# Side-chain replacements in a nanobody designed against a DUF1579 domain

The target was a DUF1579 domain-containing protein from Weeksellaceae, possibly a single domain of the full protein.

Target sequence: MEGNWSASTKSMEFKGKMKDPARPGKDCDVREVFTFVDDNTQKLEMYGPDSKTGKEFKMMEIKFTRKK

The site lay mostly on strands, where target F14, M18, L44, M46, M59, M60, I62 and F64 formed a hydrophobic surface interrupted by E32. Loop residues D20, P21 and A22 bordered it.

The binder was a nanobody with this starting sequence: QVQLVESGGGLVQAGGSLRLSCAASGNISSYSEMGWYRQTPGSQRELVATIGYYYGNFAGNTNYVDSVKGRFTISGDNAKNTVYLQMSSLKPEDTAVYYCNLRMDFFLIKISFDYWGQGTQVTVSS

In silico complex, binder last:
Amino acid sequence: MEGNWSASTKSMEFKGKMKDPARPGKDCDVREVFTFVDDNTQKLEMYGPDSKTGKEFKMMEIKFTRKK
Amino acid sequence: QVQLVESGGGLVQAGGSLRLSCAASGNISSYSEMGWYRQTPGSQRELVATIGYYYGNFAGNTNYVDSVKGRFTISGDNAKNTVYLQMSSLKPEDTAVYYCNLRMDFFLIKISFDYWGQGTQVTVSS
Repeated sequence: MEGNWSASTKSMEFKGKMKDPARPGKDCDVREVFTFVDDNTQKLEMYGPDSKTGKEFKMMEIKFTRKK
Repeated sequence: QVQLVESGGGLVQAGGSLRLSCAASGNISSYSEMGWYRQTPGSQRELVATIGYYYGNFAGNTNYVDSVKGRFTISGDNAKNTVYLQMSSLKPEDTAVYYCNLRMDFFLIKISFDYWGQGTQVTVSS
């Protein structure tokens, strides 16, 4: 799995397919993005297709914040 | 930032029943797994039951450890974001602290995140 760096958004993007646990026997496209939000904050996002529309939406976001 | 709050534990005689509840709050992923684990002193936390949580709904894909099959049932209430463990035919061996878990996976980066509740004591007397 290869990542693509974007200097403009300060992010690394990974694209691939996963087996869809909500639709047995089907794959779905997934995009996972790691972003340097600022010096103290990073975030990790997961995007995939909405089960009804098929359009991409944000499935998950986790932020990491430096405490010191 | 997910919070899990368990309730429903207590003392019960062998053969009895209890229902555990775990209410989830915060932003929950569209691809998550919720479940129950239990732990006795001196042992590692062990899986009891899991249920899929997809697109805001508890799915029918449940899993159980062999020792509780036929006695415990995991289920969910989508409106309350709450998972339940119905425990029947309880045995002294079921005595443990029961922990609610929510697991979120990133599949391409291969990182997993687990959130845990505080735990609720279940004690089954002989």

Its CDR3 covered much of the hydrophobic surface, while CDR1 and CDR2 reached the bordering loop and the region around target M59. Numbering is sequential along each chain and follows no antibody scheme. All structures and binding outcomes here were computed, and none was measured. Each variant was compared with the parent sequence, meaning the best design up to that point.

## F113M

The F113M variant was predicted to bind more weakly than the parent sequence. Binder F113, in CDR3, had rested against target L44, I62 and F64. The methionine variant could not be placed reliably, so its contacts are unknown, but a flexible chain may cover that patch less well than a flat ring.

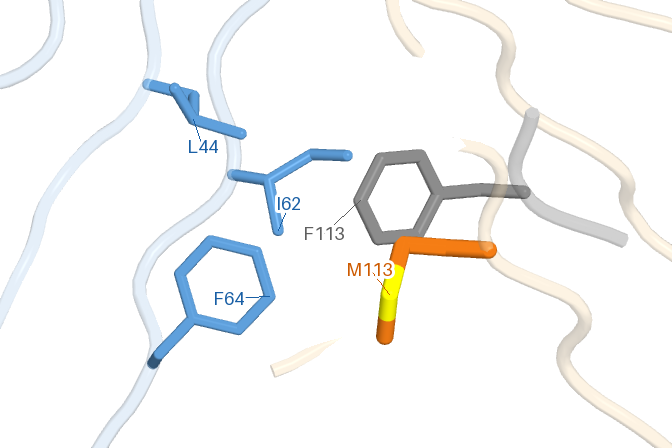
F113M beside target L44, I62 and F64, with the old side chain in gray, the new one in orange and target residues in blue. These views use one predicted model apiece and draw its polar contacts as dashes; the discussion ignores those that don't recur across predictions.

## I109M

The expected effect of I109M was that binding became neither stronger nor weaker. Binder I109, in CDR3, touched target F14, E32 and L44, and its backbone hydrogen-bonded to E32. Methionine kept all of this and also reached target V33 and F34. The extra reach brought no clear gain, and the parent sequence was retained.

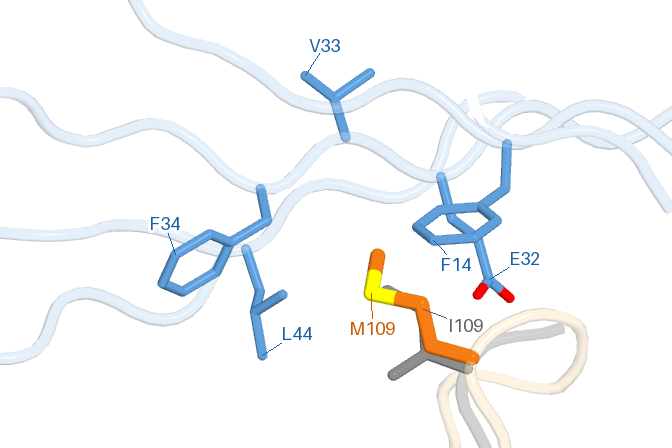
I109M with target F14, E32, V33, F34 and L44.

## Y31R

The binder bearing Y31R was expected to engage the target less tightly than the parent sequence. In CDR1, Y31 lay among target M18, P21, M46 and M59 and hydrogen-bonded to D20. Arginine could in principle pair with that aspartate, but no dependable pose emerged. A charged group probably suited the nonpolar surroundings poorly.

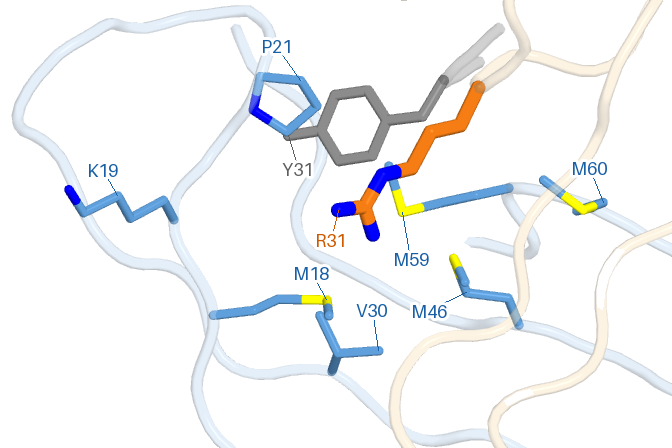
Y31R among target M18, K19, P21, V30, M46, M59 and M60.

## L108D

For L108D, predicted binding was far weaker than that of the parent sequence. This CDR3 leucine had nestled against target M1, F14, K15, G16, V30 and E32, with a backbone hydrogen bond to E32. The variant's placement was uncertain. Aspartate presumably both removed hydrophobic packing and brought a negative charge close to the target glutamate.

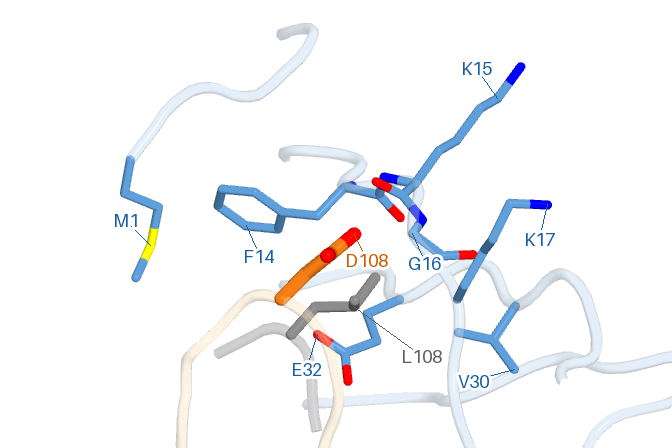
L108D with target M1, F14, K15, G16, K17, V30 and E32.

## M104W

The computed effect of M104W was to weaken binding. Binder M104, in CDR3, had lain across target M60 and I62. With tryptophan there, the complex could not be modelled with confidence. The indole is hydrophobic too, but may have been too bulky and rigid for the space.

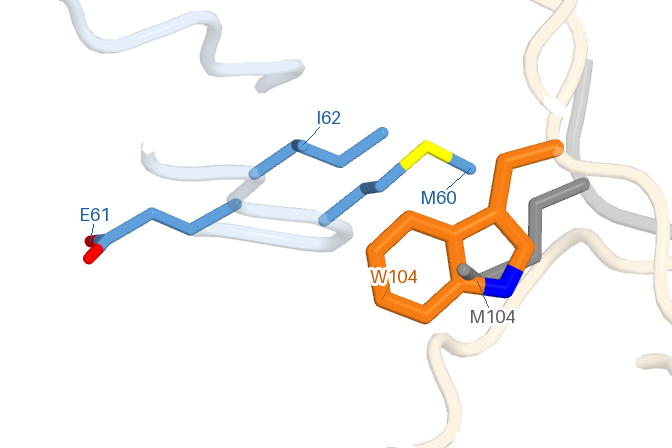
M104W near target M60, E61 and I62.

## F106H

With F106H, the binder was predicted to hold the target much less tightly than the parent sequence did. F106 occupied a central CDR3 position, against target E32, L44, E45, M46, M60 and I62. No trustworthy pose was found for histidine, whose smaller, polar ring was probably a poor substitute among the leucine, isoleucine and methionines.

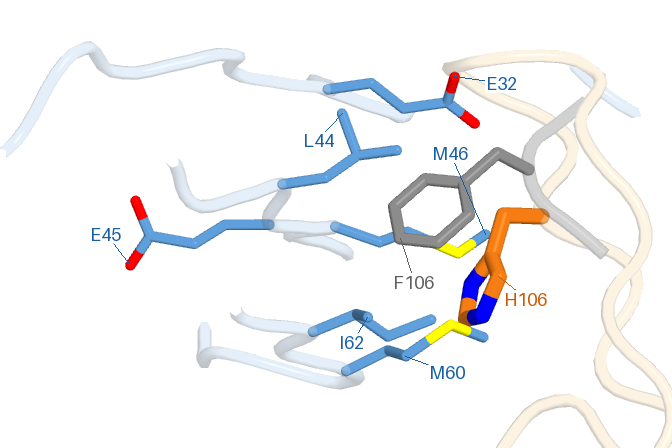
F106H, with the variant laid onto the earlier design's pose, among target E32, L44, E45, M46, M60 and I62.

## D105K

The D105K variant had stronger computed binding than the parent sequence. Both aspartate and lysine at this CDR3 position only grazed target M46 and M60. Elsewhere, binder Y31 gained packing against target D20 and C28, while binder S30 lost touch with target F57.

Direct contacts did not explain the gain. Reversing the charge may have suited the nearby target glutamates or subtly altered the loop. D105K was carried forward into the new parent sequence.

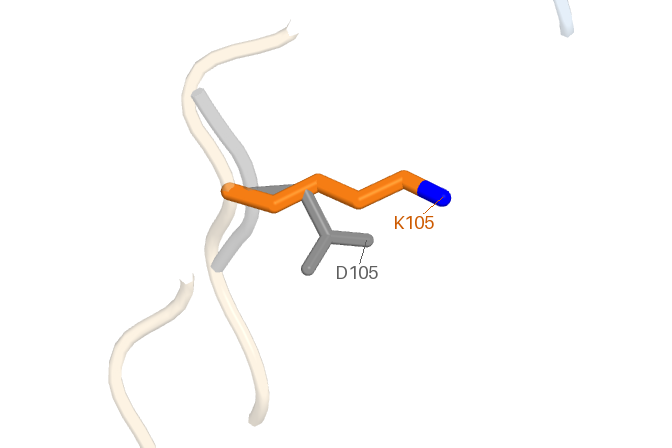
D105K, with no target residue close enough to be drawn.

## S29Y

S29Y was expected to make binding weaker. The CDR1 serine had touched target M60, and tyrosine extended this to M59 and E61. CDR3 also gained a little contact, but binder S30 lost its packing on target M59, and binder Y31 its packing on target D20 and C28. The large ring seemed to add surface at the expense of its neighbours' fit.

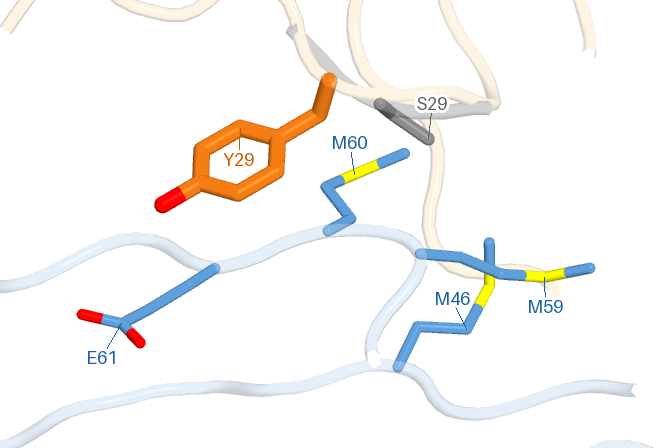
S29Y with target M46, M59, M60 and E61.

## M104Q

The binder carrying M104Q was modelled as engaging the target less tightly than the parent sequence. Glutamine still met target M60, as methionine had. Binder L108 picked up target M1, while binder Y31 lost target C28. An amide is probably a poorer partner for M60 than a thioether. Together with M104W, this suggested a preference for a slender, nonpolar side chain.

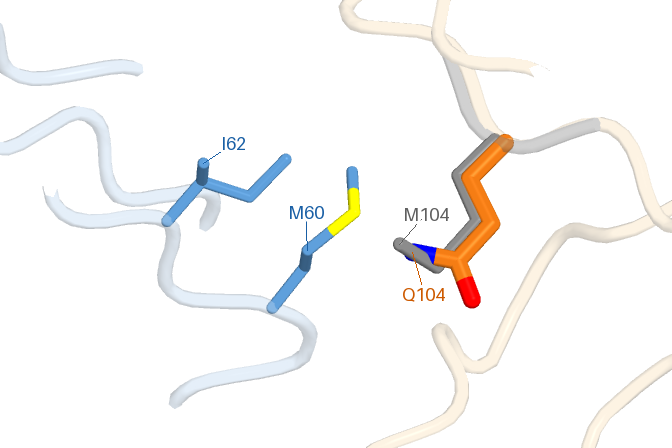
M104Q beside target M60 and I62.

## F107H

Predicted binding of the F107H variant was weaker than that of the parent sequence. Histidine kept this CDR3 phenylalanine's contacts with target M18 and M46 and its backbone hydrogen bond to E32. Despite small gains elsewhere, binder Y31 lost its hydrogen bond to target D20 and its packing on D20 and C28. A polar ring may have sat less well against the methionines and disturbed Y31, which shared target M46.

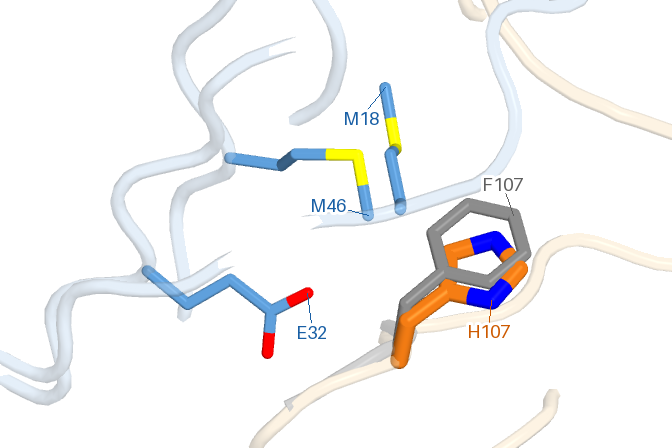
F107H with target M18, E32 and M46.

## S30F

S30F was predicted to weaken binding. Binder S30, in CDR1, touched target M59 and formed a backbone-to-backbone hydrogen bond with it. Phenylalanine contacted both M59 and F57 on the target, but the hydrogen bond disappeared. Accommodating the ring may have pulled the backbones out of alignment, costing more than the added packing returned.

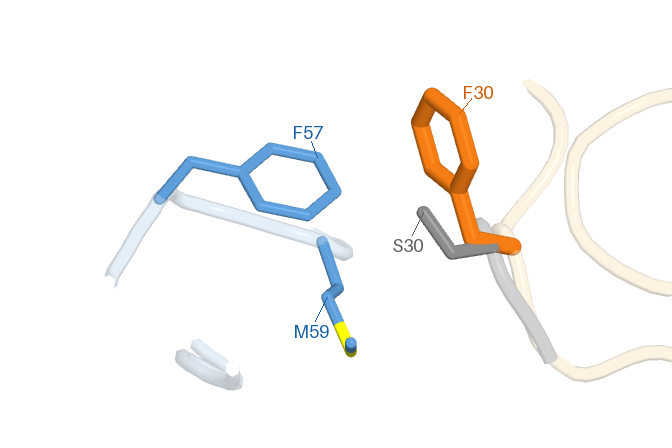
S30F against target F57 and M59.

## F107Y

The binder bearing F107Y was predicted to engage the target far less tightly than the parent sequence. Tyrosine preserved the contacts with target M18 and M46 and the backbone bond to E32, so these did not account for the large drop. As with histidine, binder Y31 lost its interactions with target D20 and C28. Both replacements added polarity to the ring, which this spot apparently tolerated poorly.

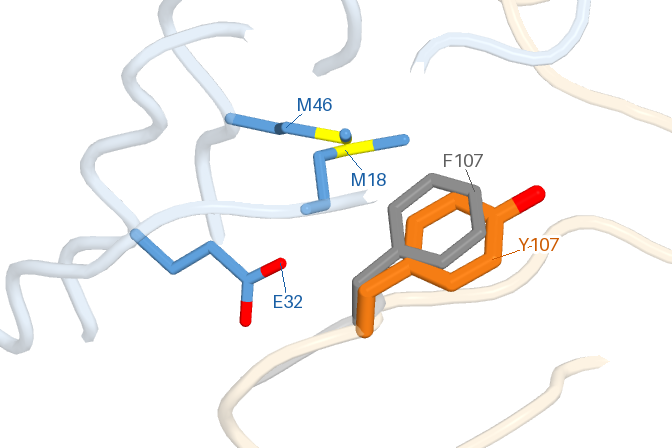
F107Y with target M18, E32 and M46.

## I111L

For I111L, computed binding was about on par with that of the parent sequence. Either isomer at this CDR3 position merely brushed target L44, and nothing else shifted. Branching probably mattered little at so peripheral a position, and isoleucine was kept.

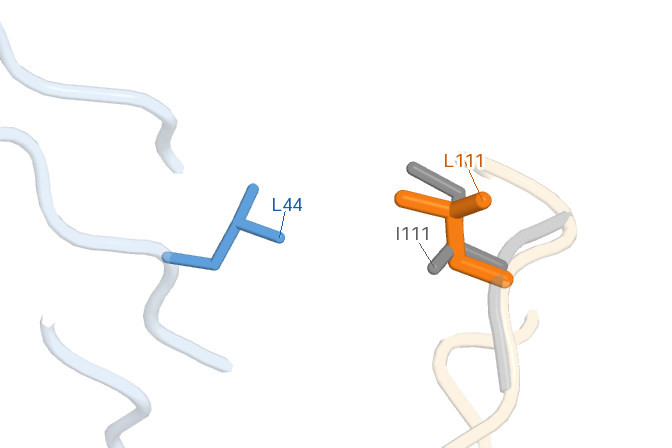
I111L near target L44.

## I109M on the D105K background

The predicted effect of I109M, now made alongside K105, was much stronger binding. In this parent sequence, binder I109 touched target F14 and E32 but no longer L44. Methionine restored the L44 contact while keeping the others and the backbone bond to E32. Binder L108 also regained target M1, and binder Y31 gave up packing on target D20 but kept its hydrogen bond.

The same replacement had been neutral when isoleucine already reached L44, so the longer chain may have helped by closing a gap specific to this background. The D105K/I109M variant became the parent sequence.

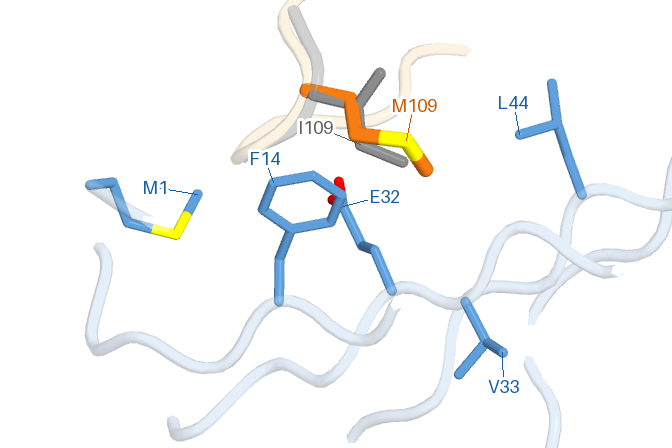
I109M with target M1, F14, E32, V33 and L44.

## I28F

With I28F, the binder was expected to hold the target far less tightly than the parent sequence did. This CDR1 isoleucine had only skimmed target M59, and phenylalanine made no lasting target contact. Although CDR3 gained some packing, binder Y31 lost target C28 and M46, and binder Y55 lost target A22. The effect was probably indirect, with I28 helping to shape the loop.

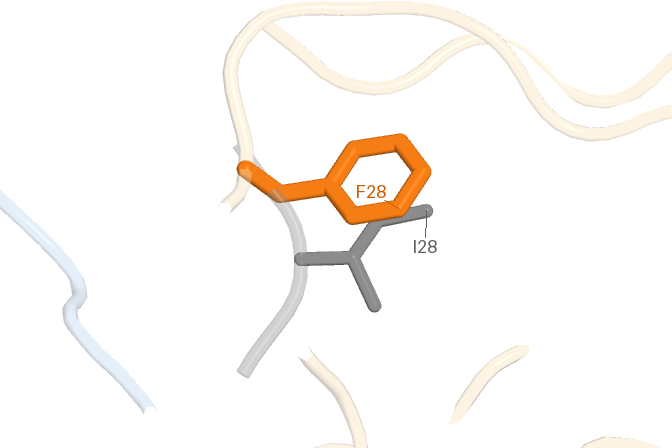
I28F, with the old binder laid onto the new pose and no target residue close enough to be drawn.

## L108I

The L108I variant had far weaker predicted binding than the parent sequence. Isoleucine kept target F14, K15, G16 and E32, including the backbone bond, but missed M1 and V30. Binder Y31 also lost its hydrogen bond to target D20 and its packing on C28 and M46. Moving the branch closer to the backbone seemed to spoil the fit. Taken with L108D, this implied that shape mattered here as well as hydrophobicity.

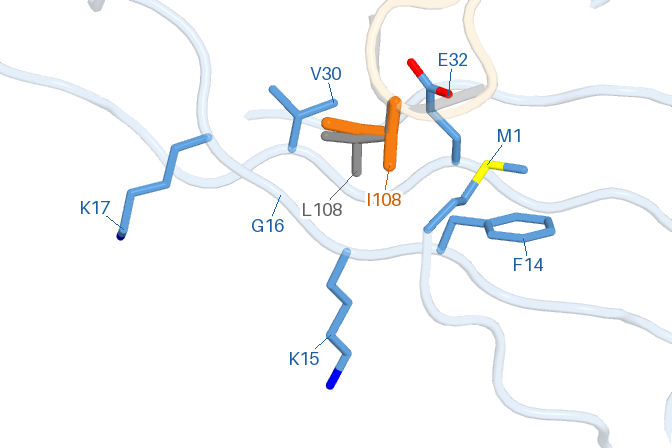
L108I with target M1, F14, K15, G16, K17, V30 and E32.

## F113Y

The expected effect of F113Y was a large weakening of binding. Tyrosine stayed against target I62 and F64 but lost L44. Farther away, binder Y31 lost target C28 and M46, and binder Y54 lost target A22. The hydroxyl may have displaced the ring from its nonpolar seat. Since methionine had also fared worse, the patch appeared to prefer an unsubstituted aromatic ring.

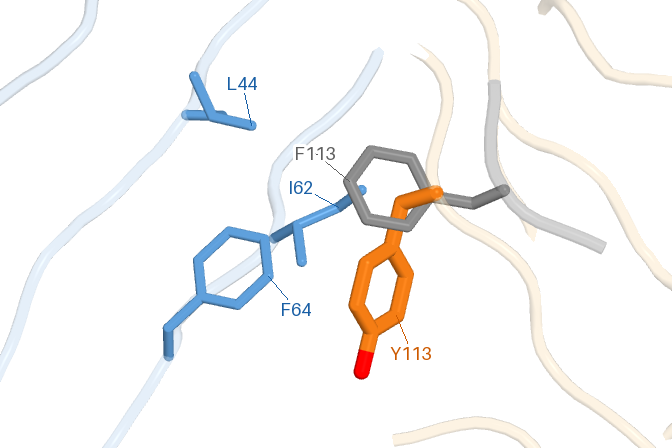
F113Y beside target L44, I62 and F64.

## Y54V

The binder carrying Y54V was modelled as binding much less tightly than the parent sequence. In CDR2, Y54 had covered target P21 and A22, whereas valine reached only P21. Binder Y55 also lost A22, and binder Y31 lost target C28 and its hydrogen bond to D20. Aromatic rings stack well on proline, and removing this one probably loosened the hold on the whole target loop.

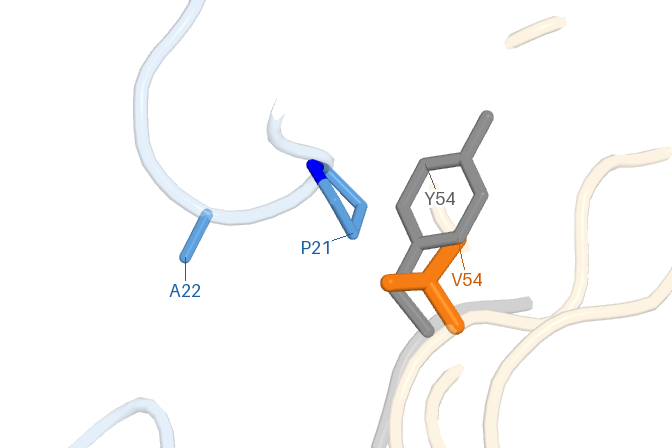
Y54V against target P21 and A22.

## S29G

For S29G, predicted binding was far weaker than that of the parent sequence. Serine had rested on target M60, while glycine made only glancing contact with M59 and M60. Binder Y31 exchanged its hydrogen bond to target D20 for one to the K19 backbone and lost C28, and the CDR2 contacts shifted. Glycine may have left CDR1 too flexible. With tyrosine also disfavoured, the position seemed to need a side chain, but a small one.

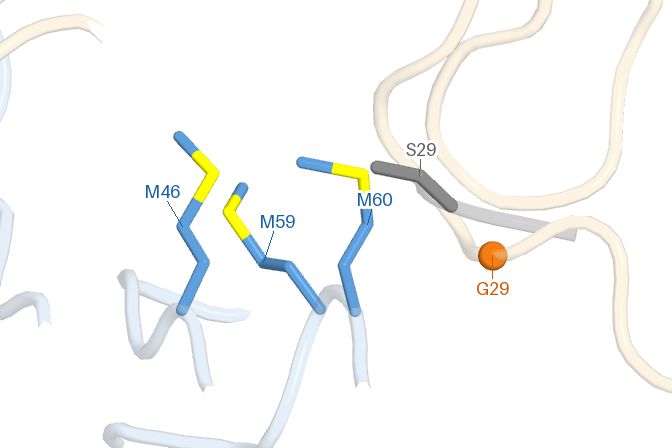
S29G near target M46, M59 and M60.

## The final design

The best design overall carried D105K and I109M. It had a confidently modelled interface and was predicted to bind much more strongly than the starting nanobody.

Final sequence: QVQLVESGGGLVQAGGSLRLSCAASGNISSYSEMGWYRQTPGSQRELVATIGYYYGNFAGNTNYVDSVKGRFTISGDNAKNTVYLQMSSLKPEDTAVYYCNLRMKFFLMKISFDYWGQGTQVTVSS

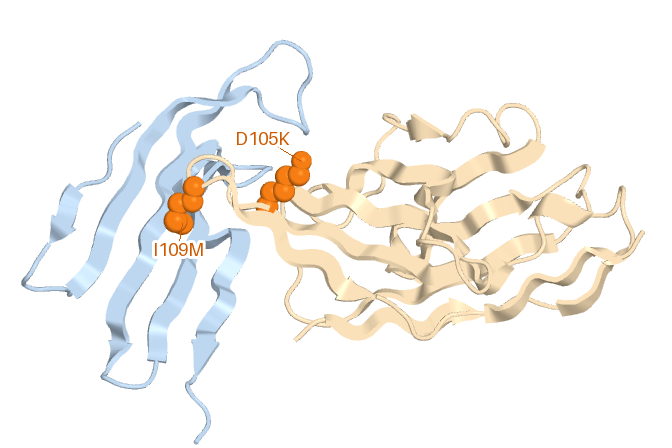
The final complex, with the target in pale blue, the binder in pale orange and side chains that differ from the start as orange spheres.

## What this target wants from a binder

The predictions favoured a closely fitted, nonpolar CDR3. Phenylalanine was preferred at binder 106 over target L44, M46 and M60, at 107 against target M18 and M46, and at 113 on target L44, I62 and F64. Leucine suited binder 108, beside target F14 and V30, and methionine suited 104, on target M60. The backbone of binder 107 to 109 supplied hydrogen bonds to target E32. Lysine was favoured over aspartate at binder 105 despite scant contact, and in its presence methionine was favoured at 109, where it reached target L44.

In the other loops, the models favoured serines at binder 29 and 30, preserving the backbone bond to target M59, and isoleucine at 28 as probable support. Tyrosine suited binder 31, hydrogen-bonded to target D20, and 54, covering target P21 and A22. Binder Y55 also contributed, bonding to the target P49 backbone, but was never varied.

The predictions argued against polar or charged groups on the hydrophobic surface, even a single added hydroxyl, and against extra bulk at binder 28 to 30 or 104. They also disfavoured isoleucine at 108 and smaller residues at 29 or 54. Added contacts alone were a poor guide, because variants with weaker predicted binding often gained some while unsettling binder Y31.